Researcher: What surface does this minibinder cover on its target, a UmuC domain-containing protein from Spiroplasma?

The target sequence, possibly a single domain, is: MLKNYLILIDKCYIDVTDIYLKYGSAMRLALDMQQNVFQQIGLPNSIGISYNKSLAKIASDMKKPMGITLIRPEDVAQLVQPLPVN

The starting design, of 70 residues, is: PPVFDVDAFRRALRRLARAARGAPPSERGRYLMAIQREVARFIRQPLGPYDPIEVDMSLEDLERALRRAD

Predicted complex (target, then binder):
């Protein structure tokens, strides 16, 4: 779990600065990884980044091919509706 | 340590691609799993446990990529 805690808007307004720095680093890492996989193998890959595994999986499906989609905590209410688990 | 070892990652990917091209088609799923494992290792090194990064790649795309390299 990225933030190490449950993200509840009314309960867990967590240190946004720390999360932002981690997501900034995660975005750069994802870009480097995506480009190297494509350059070395020719294998397209789409990447999702979020604060839990389920949302990261959803994000990875949102922009194909070769998309990198970040779902931030403040974006959740707009992007996620009742979705299947997994 | 926050050091990205991109060169080691790149070398591992080249080895896997070469091995996959030389392998029977029935083994290509194993090479996809090996690529996924290297990607997971690379993603986790500099930032610690950040399961929130998901990478979507498919066997069909790998097979297409290996044919294009020929």
């Amino acid at each position: 779990m990225l933030k190490n805690y449950l993200i509840l808007i009314d309960k867990c307004y967590i240190d946004v600065t720390d999360i932002y720095l981690k997501y900034g680093s995660a975005m750069r890492l994802a870009l480097d990884m995506q480009q190297n996989v494509f350059q070395q193998i020719g294998l397209p890959n789409s990447i999702g980044i979020s604060y839990n595994k389920s949302l990261a999986k959803i994000a990875s499906d949102m922009k194909k091919p070769m998309g990198i989609t970040l779902i931030r905590p403040e974006d959740v209410a707009q992007l996620v509706q009742p979705l299947p688990v997994n | 340590p926050p050091v990205f070892d991109v060169d080691a990652f790149r070398r591992a990917l080249r080895r896997l691609a070469r091995a996959a091209r030389g392998a029977p088609p029935s083994e290509r799923g194993r090479y996809l799993m090996a690529i996924q494992r290297e990607v997971a290792r690379f993603i986790r090194q500099p930032l610690g446990p950040y399961d929130p990064i998901e990478v979507d790649m498919s066997l069909e795309d790998l097979e297409r990529a290996l044919r294009r390299a020929d």

Modeller: It covers a largely nonpolar helix face, the following loop and an exposed strand edge, which pairs with the binder's own strand. Every structure and outcome here reflects a prediction of the interface rather than a laboratory measurement.

Researcher: The first trial is A65→K. In the binder's third helix, A65 rests against target G42. What happens?

Modeller: Predicted affinity is far lower, and the binder has no reliable placement. A long, charged lysine probably fits poorly so close to the target's loop. Alanine stays.

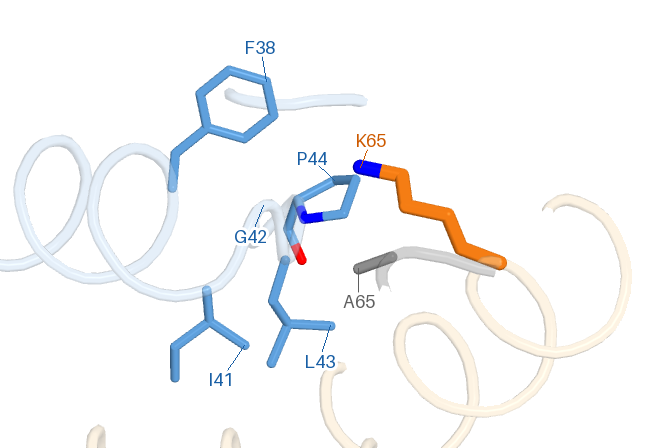
A65→K overlaid on the earlier pose, with the old side chain gray, the new one orange and target residues, including G42 and L43, blue. Only one of the repeated predictions is pictured each time, with dashes for its possible hydrogen bonds; the discussion ignores those that don't recur across predictions.

Researcher: What about R21→E, in the first helix, where arginine only grazes target I41?

Modeller: It ranks about the same, so R21 stays. Glutamate makes no lasting contact, and binder A17 loses touch with target I41. Position 21 seems too peripheral for its charge to matter much.

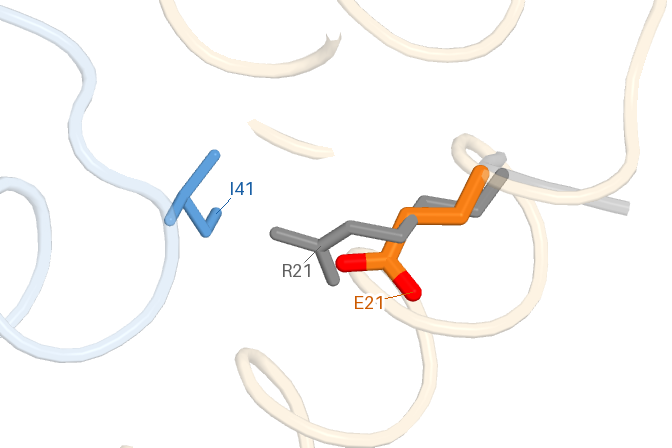
R21→E beside target I41.

Researcher: Take L32→D, V39→R and E54→F together. In the second helix, L32 brushes target L43 and V39 meets target M33. On the strand, E54 pairs with target G48 and touches target A56 and K57.

Modeller: The combination ranks worse, with an uncertain pose, and is dropped. Placing two charges near nonpolar target residues may be costly, but no mutation can be blamed individually.

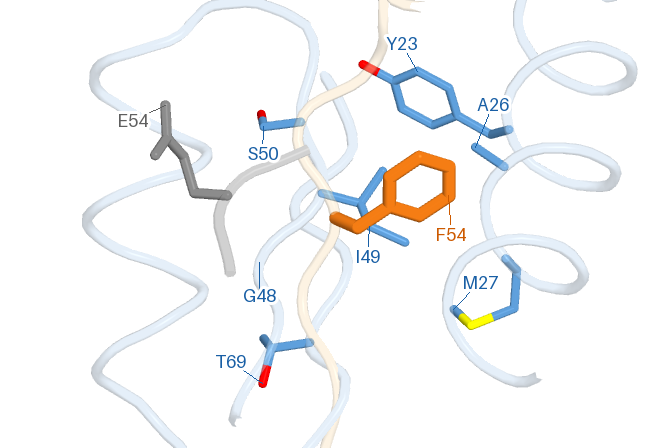
E54→F overlaid on the earlier pose, with target G48, I49 and S50.

Researcher: And F42→G? That second-helix ring lies against target L29 and M33.

Modeller: Predicted affinity is higher, making this the best design so far. Glycine hardly reaches target L29, but the binder shifts: its F4, V6 and F9 gain contacts with target M33, D32 and V37 respectively, while its V55 leaves M33. Removing the ring may let the first helix settle closer.

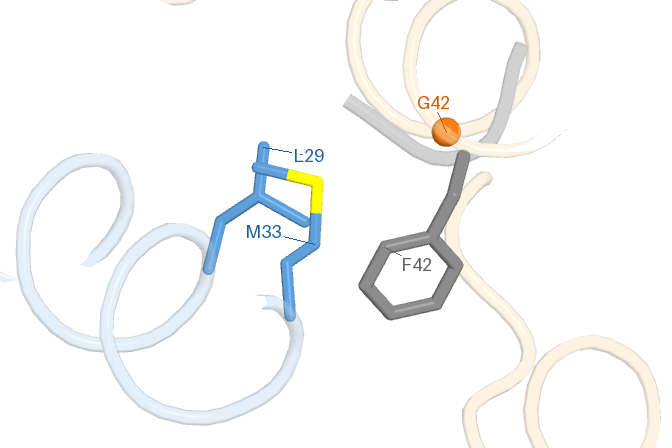
F42→G with target L29 and M33.

Researcher: Binder D61, in the third helix, sits against target P44. How does D61→T fare?

Modeller: It ranks far worse than the best design so far, and no dependable pose emerges. Threonine branches close to the backbone, which may suit this helix poorly. Aspartate stays.

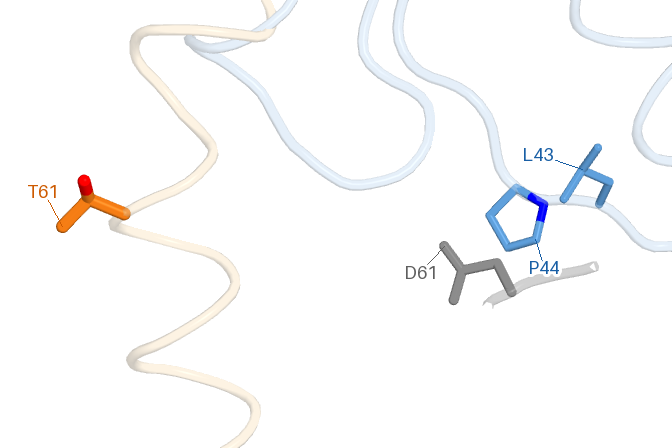
D61→T overlaid on the earlier pose, near target L43 and P44.

Researcher: Suppose L47→Y, L62→V and A65→R come together. Loop residue L47 touches target A26, while L62 and A65 meet target L43 and G42.

Modeller: Predicted affinity is much lower, the placement is unclear, and none is kept. Arginine may repeat lysine's trouble at position 65, though either leucine replacement could contribute.

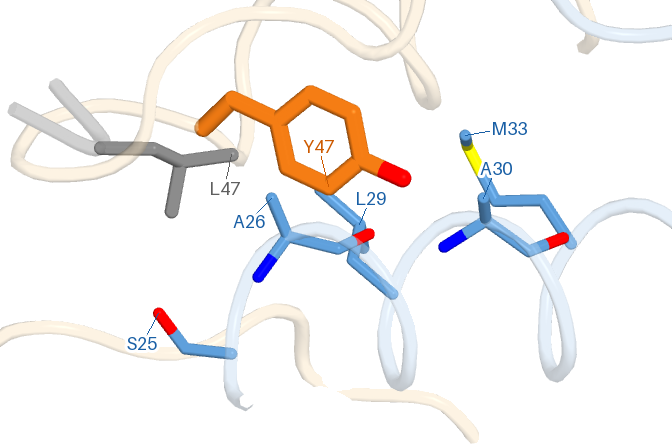
L47→Y overlaid on the earlier pose, near target A26 and L29.

Researcher: What does D61→N do at that contact with target P44?

Modeller: It ranks far worse and is set aside, with no settled pose. Asparagine keeps roughly the shape but loses the charge. Aspartate might help stabilize the binder's helix in this sequence, but the contacts don't explain the result.

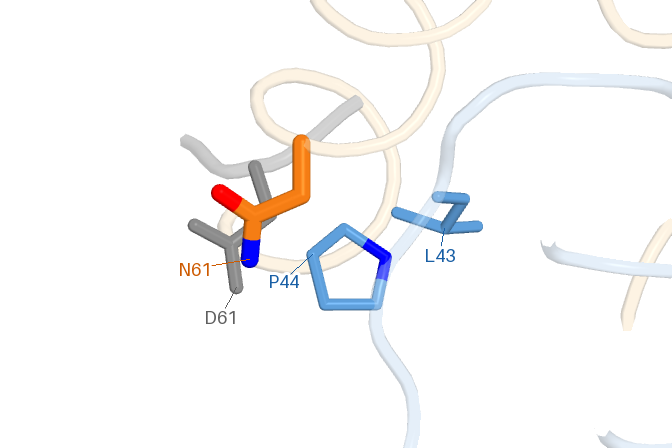
D61→N overlaid on the earlier pose, beside target L43 and P44.

Researcher: And L62→K, replacing the third-helix leucine that leans on target L43?

Modeller: Predicted affinity is far lower, so leucine remains. The binder cannot be placed with confidence, plausibly because a charged group disrupts the nonpolar packing between two leucines.

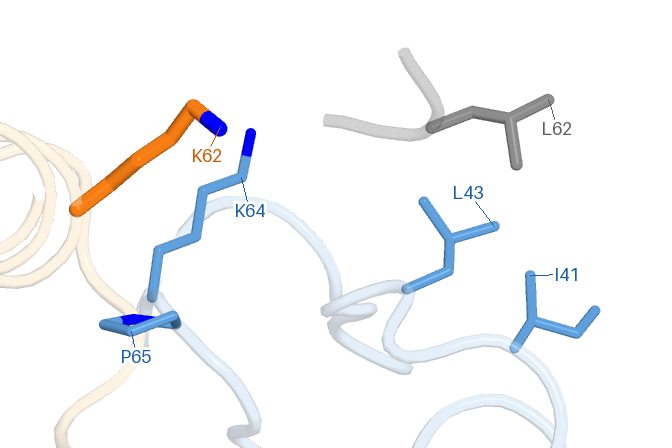
L62→K overlaid on the earlier pose, with target I41 and L43.

Researcher: In the first helix, R10 hydrogen-bonds to target N36 and lies along target Q40. What about R10→L?

Modeller: That ranks far worse, without a trustworthy pose, and R10 stays. Leucine's side chain cannot hydrogen-bond to these amides, which may account for part of the loss.

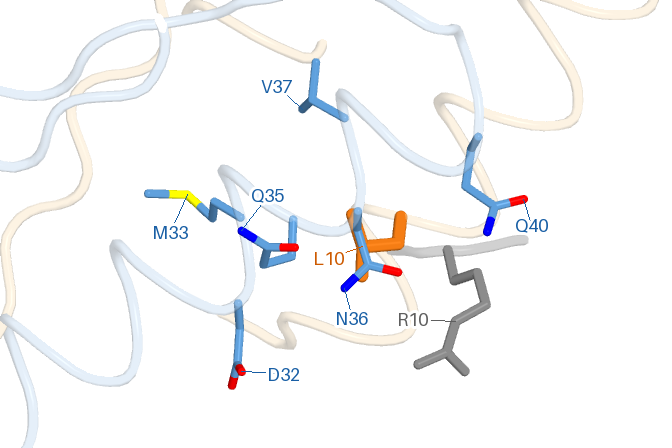
R10→L overlaid on the earlier pose, near target N36 and Q40.

Researcher: S58, in the loop after the binder's strand, skims target L43. How does S58→V compare?

Modeller: Predicted affinity is much lower and the pose is unresolved, so serine stays. Such a faint contact explains little. Serine may help start the third helix by capping it, which valine cannot do.

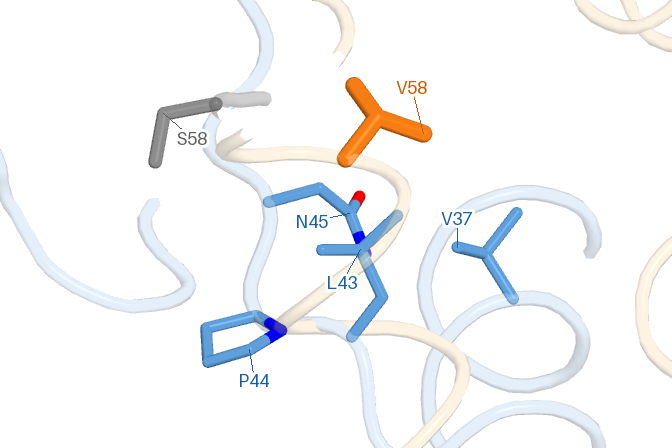
S58→V overlaid on the earlier pose, with target L43, P44 and N45.

Researcher: What of P52→V? This strand proline currently touches target Y51, N52 and K53.

Modeller: It ranks better and joins G42 in the best design so far. Valine makes a backbone hydrogen bond with target S50 and touches target Y51, N52 and A56. Binder E54 gains target S60, while binder M57 loses target N45. Valine favors strands and has the backbone NH that proline lacks, so it probably pairs more comfortably.

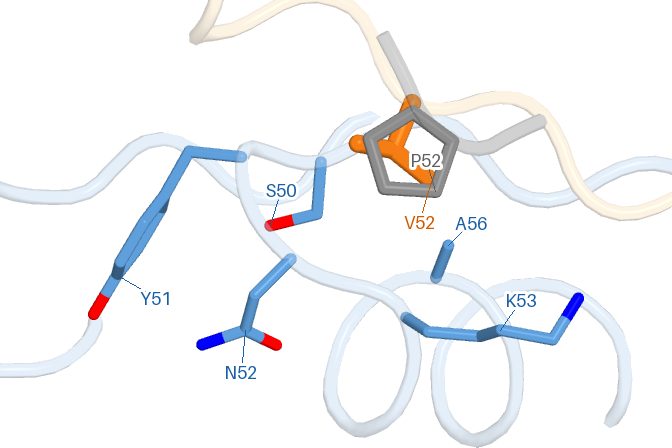
P52→V with target S50, Y51, N52, K53 and A56.

Researcher: Consider L13→I, E54→Y and V55→M. First-helix L13 touches target N36, V37, Q40 and I41. E54 pairs with target G48 and meets target A56, K57 and S60, while V55 meets target N45 and I47.

Modeller: Predicted affinity is lower, and the set is dropped. Tyrosine keeps glutamate's contacts and adds target N4, and methionine adds target M33. However, isoleucine loses target N36, and binder I35 loses target L43. The additions may not compensate for disturbed helix packing.

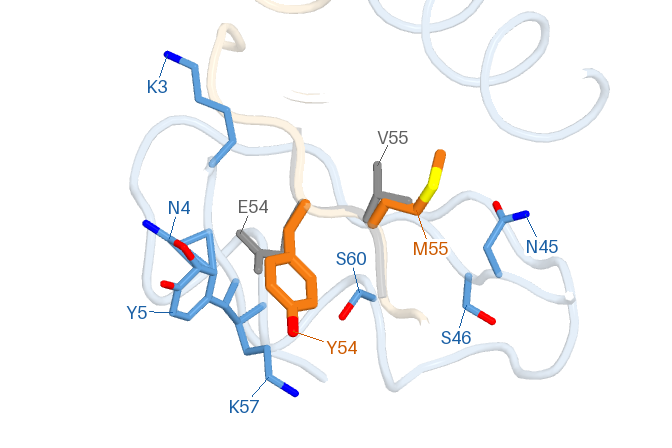
E54→Y and V55→M with target N4, N45, K57 and S60.

Researcher: How about V3→P, F4→Y and Y50→D, all in loops? V3 has no consistent contact, F4 touches target L29, and Y50 touches target Y51.

Modeller: This ranks better, and all three enter the best design so far. Y4 lies against target L29, D32 and M33 and hydrogen-bonds to D32. P3 makes no steady contact, and D50 only brushes target S50 and Y51. The pose shifts, moving binder I43 from target M33 to A30 and I47. Tyrosine's hydroxyl may help, but the credit belongs to the group.

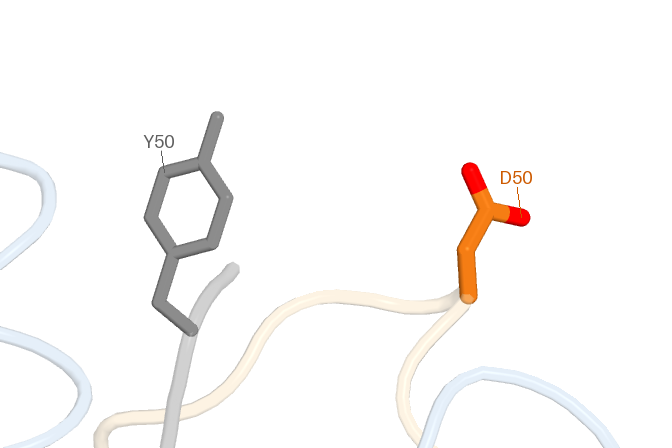
Y50→D, with the old binder laid onto the new pose.

Researcher: What happens with F9→Y, V52→Q and I53→F? First-helix F9 covers target M33, N36 and V37. V52 pairs with target S50 and touches target N52, K53 and A56, while I53 grazes target I47, G48 and I49.

Modeller: Predicted affinity is far lower, with no reliable placement, so none carries forward. A buried hydroxyl at position 9 or a disturbed strand could be responsible.

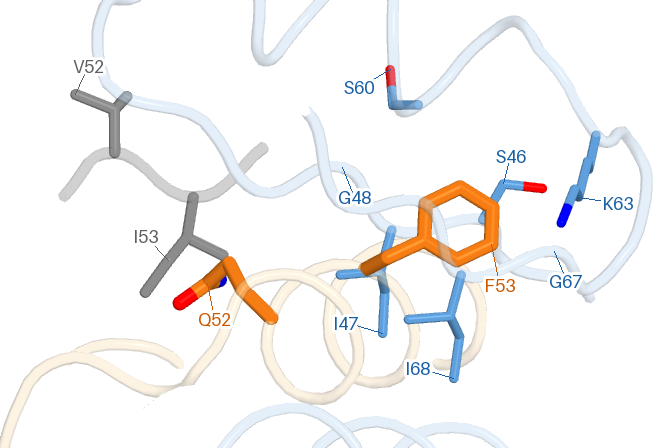
V52→Q and I53→F overlaid on the earlier pose, with target S46, I47 and G48.

Researcher: And P46→V, D50→L and D56→S? Loop residue P46 touches target S25, A26 and L29, and D50 skims target S50 and Y51. Strand residue D56 pairs with target S46 and forms a salt bridge with target K64, close to the like-charged target D61.

Modeller: The variant ranks worse and is discarded. Valine keeps proline's contacts, and leucine only grazes target Y51. Serine preserves the backbone pairing but replaces the salt bridge with a hydrogen bond. That trade may be costly, although binder D51 also loses its hydrogen bond to target Y23.

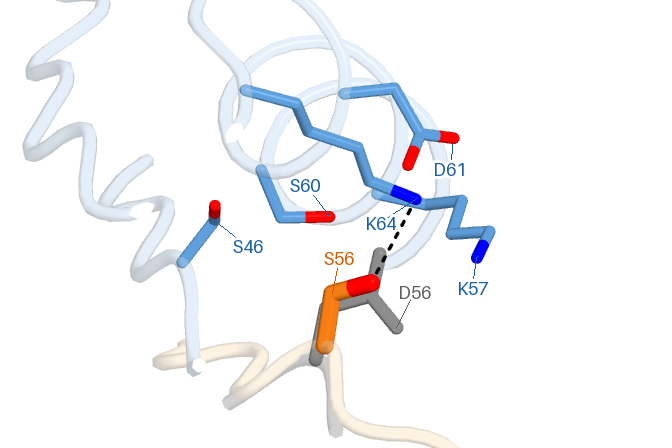
D56→S with target S46, D61 and K64.

Researcher: Take R10→K, I35→V and A65→P. R10 hydrogen-bonds to target N36 and touches target Q40, second-helix I35 brushes target I41 and L43, and A65 meets target G42.

Modeller: Together they rank far worse, leaving the pose uncertain, and are not kept. Proline may break the third helix, and lysine may not reproduce arginine's hydrogen bonding, but the effects cannot be separated.

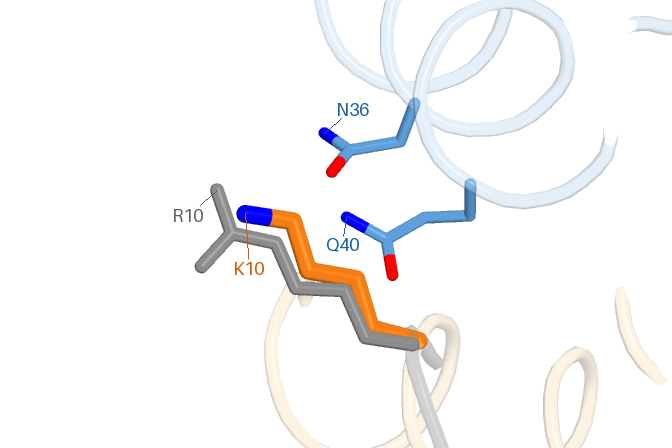
R10→K overlaid on the earlier pose, beside target N36 and Q40.

Researcher: What about Y4→F, F9→M and A65→M? Y4 touches target L29 and M33 and bonds to target D32, F9 covers target M33, N36 and V37, and A65 meets target G42.

Modeller: Predicted affinity is much lower, so these are dropped. F4 has no stable contact, and M9 retains only target M33, although M65 touches target I41 as well as G42. Binder L13 and R14 both lose target Q40, suggesting that the first helix sits less snugly.

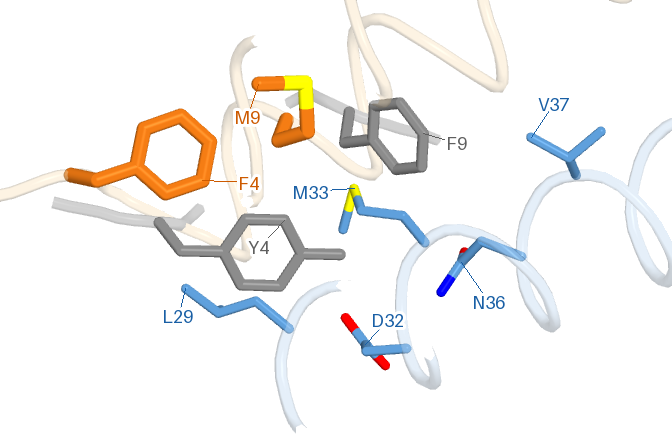
F9→M and Y4→F with target L29, D32, M33, N36 and V37.

Researcher: Binder loop residue D51 forms a salt bridge with target K22 and a hydrogen bond with target Y23. How does D51→V do?

Modeller: Predicted affinity is essentially unchanged, and D51 stays. Valine rests against both target residues, and binder V39 and I43 regain target M33 as some other contacts go. Nonpolar packing seems to offset the lost polar bonds.

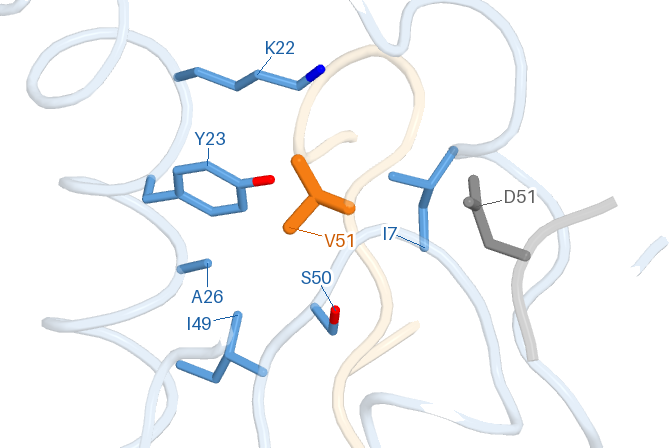
D51→V near target K22 and Y23, with the old binder laid onto the new pose.

Researcher: And Y4→F, D51→V and D61→S together? The old residues engage target L29, D32 and M33, target K22 and Y23, and target P44, respectively.

Modeller: They rank about level with the best design so far, which stands. F4 keeps target L29 and M33 but loses D32, V51 touches target Y23, and S61 grazes target L43 and P44. In this combination, neither the hydroxyl at 4 nor the charge at 61 appears essential, so charge alone is unlikely to explain the threonine and asparagine results.

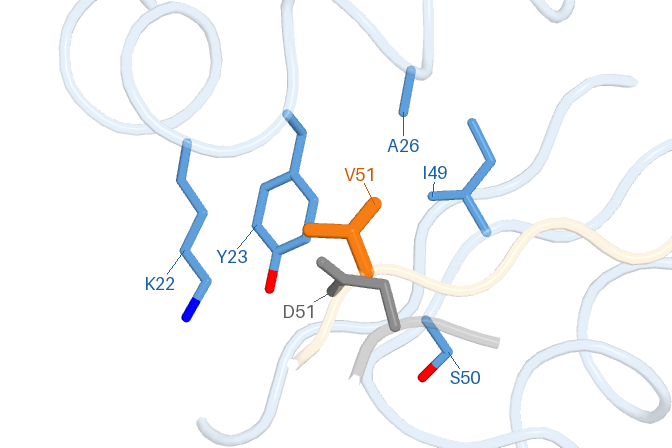
D51→V with target K22, Y23 and A26.

Researcher: Which design is best overall?

Modeller: The one carrying V3→P, F4→Y, F42→G, Y50→D and P52→V. It ranks far better than the start, and its interface is predicted with confidence.

Its sequence is: PPPYDVDAFRRALRRLARAARGAPPSERGRYLMAIQREVARGIRQPLGPDDVIEVDMSLEDLERALRRAD

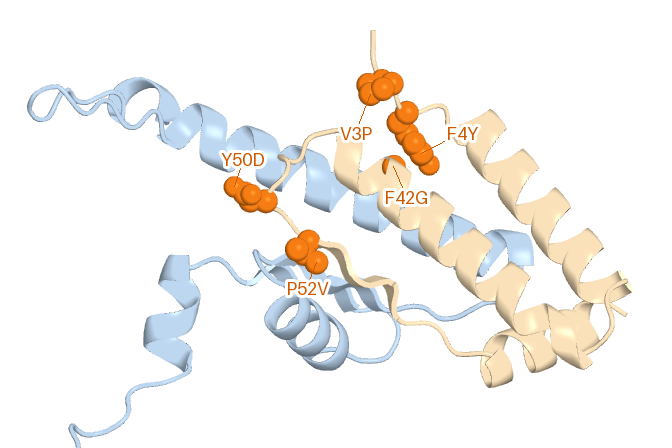
The whole final complex, with the target pale blue, the binder pale orange and side chains that differ from the start as orange spheres.

Researcher: What does this target want from a binder?

Modeller: Along the target helix, the predictions favor aromatic rings at binder positions 4 and 9 and leucine at 13, with R10 and R14 hydrogen-bonding to target N36 and Q40. Glycine is preferred to a bulky ring at 42, with binder I43, P46 and L47 supplying nonpolar packing nearby.

At the strand edge, they favor backbone pairing from binder V52, E54 and D56 to target S50, G48 and S46, with valine over proline at 52 and probably an acid facing target K64. Binder position 51 accepts aspartate or valine.

Against the target loop, they favor nonpolar L62 and small A65, alongside binder S58 and D61. They argue against lysine at 62 or 65, leucine at 10, valine at 58, and threonine or asparagine at 61. Even a residue with little target contact can matter, perhaps by holding the binder in shape.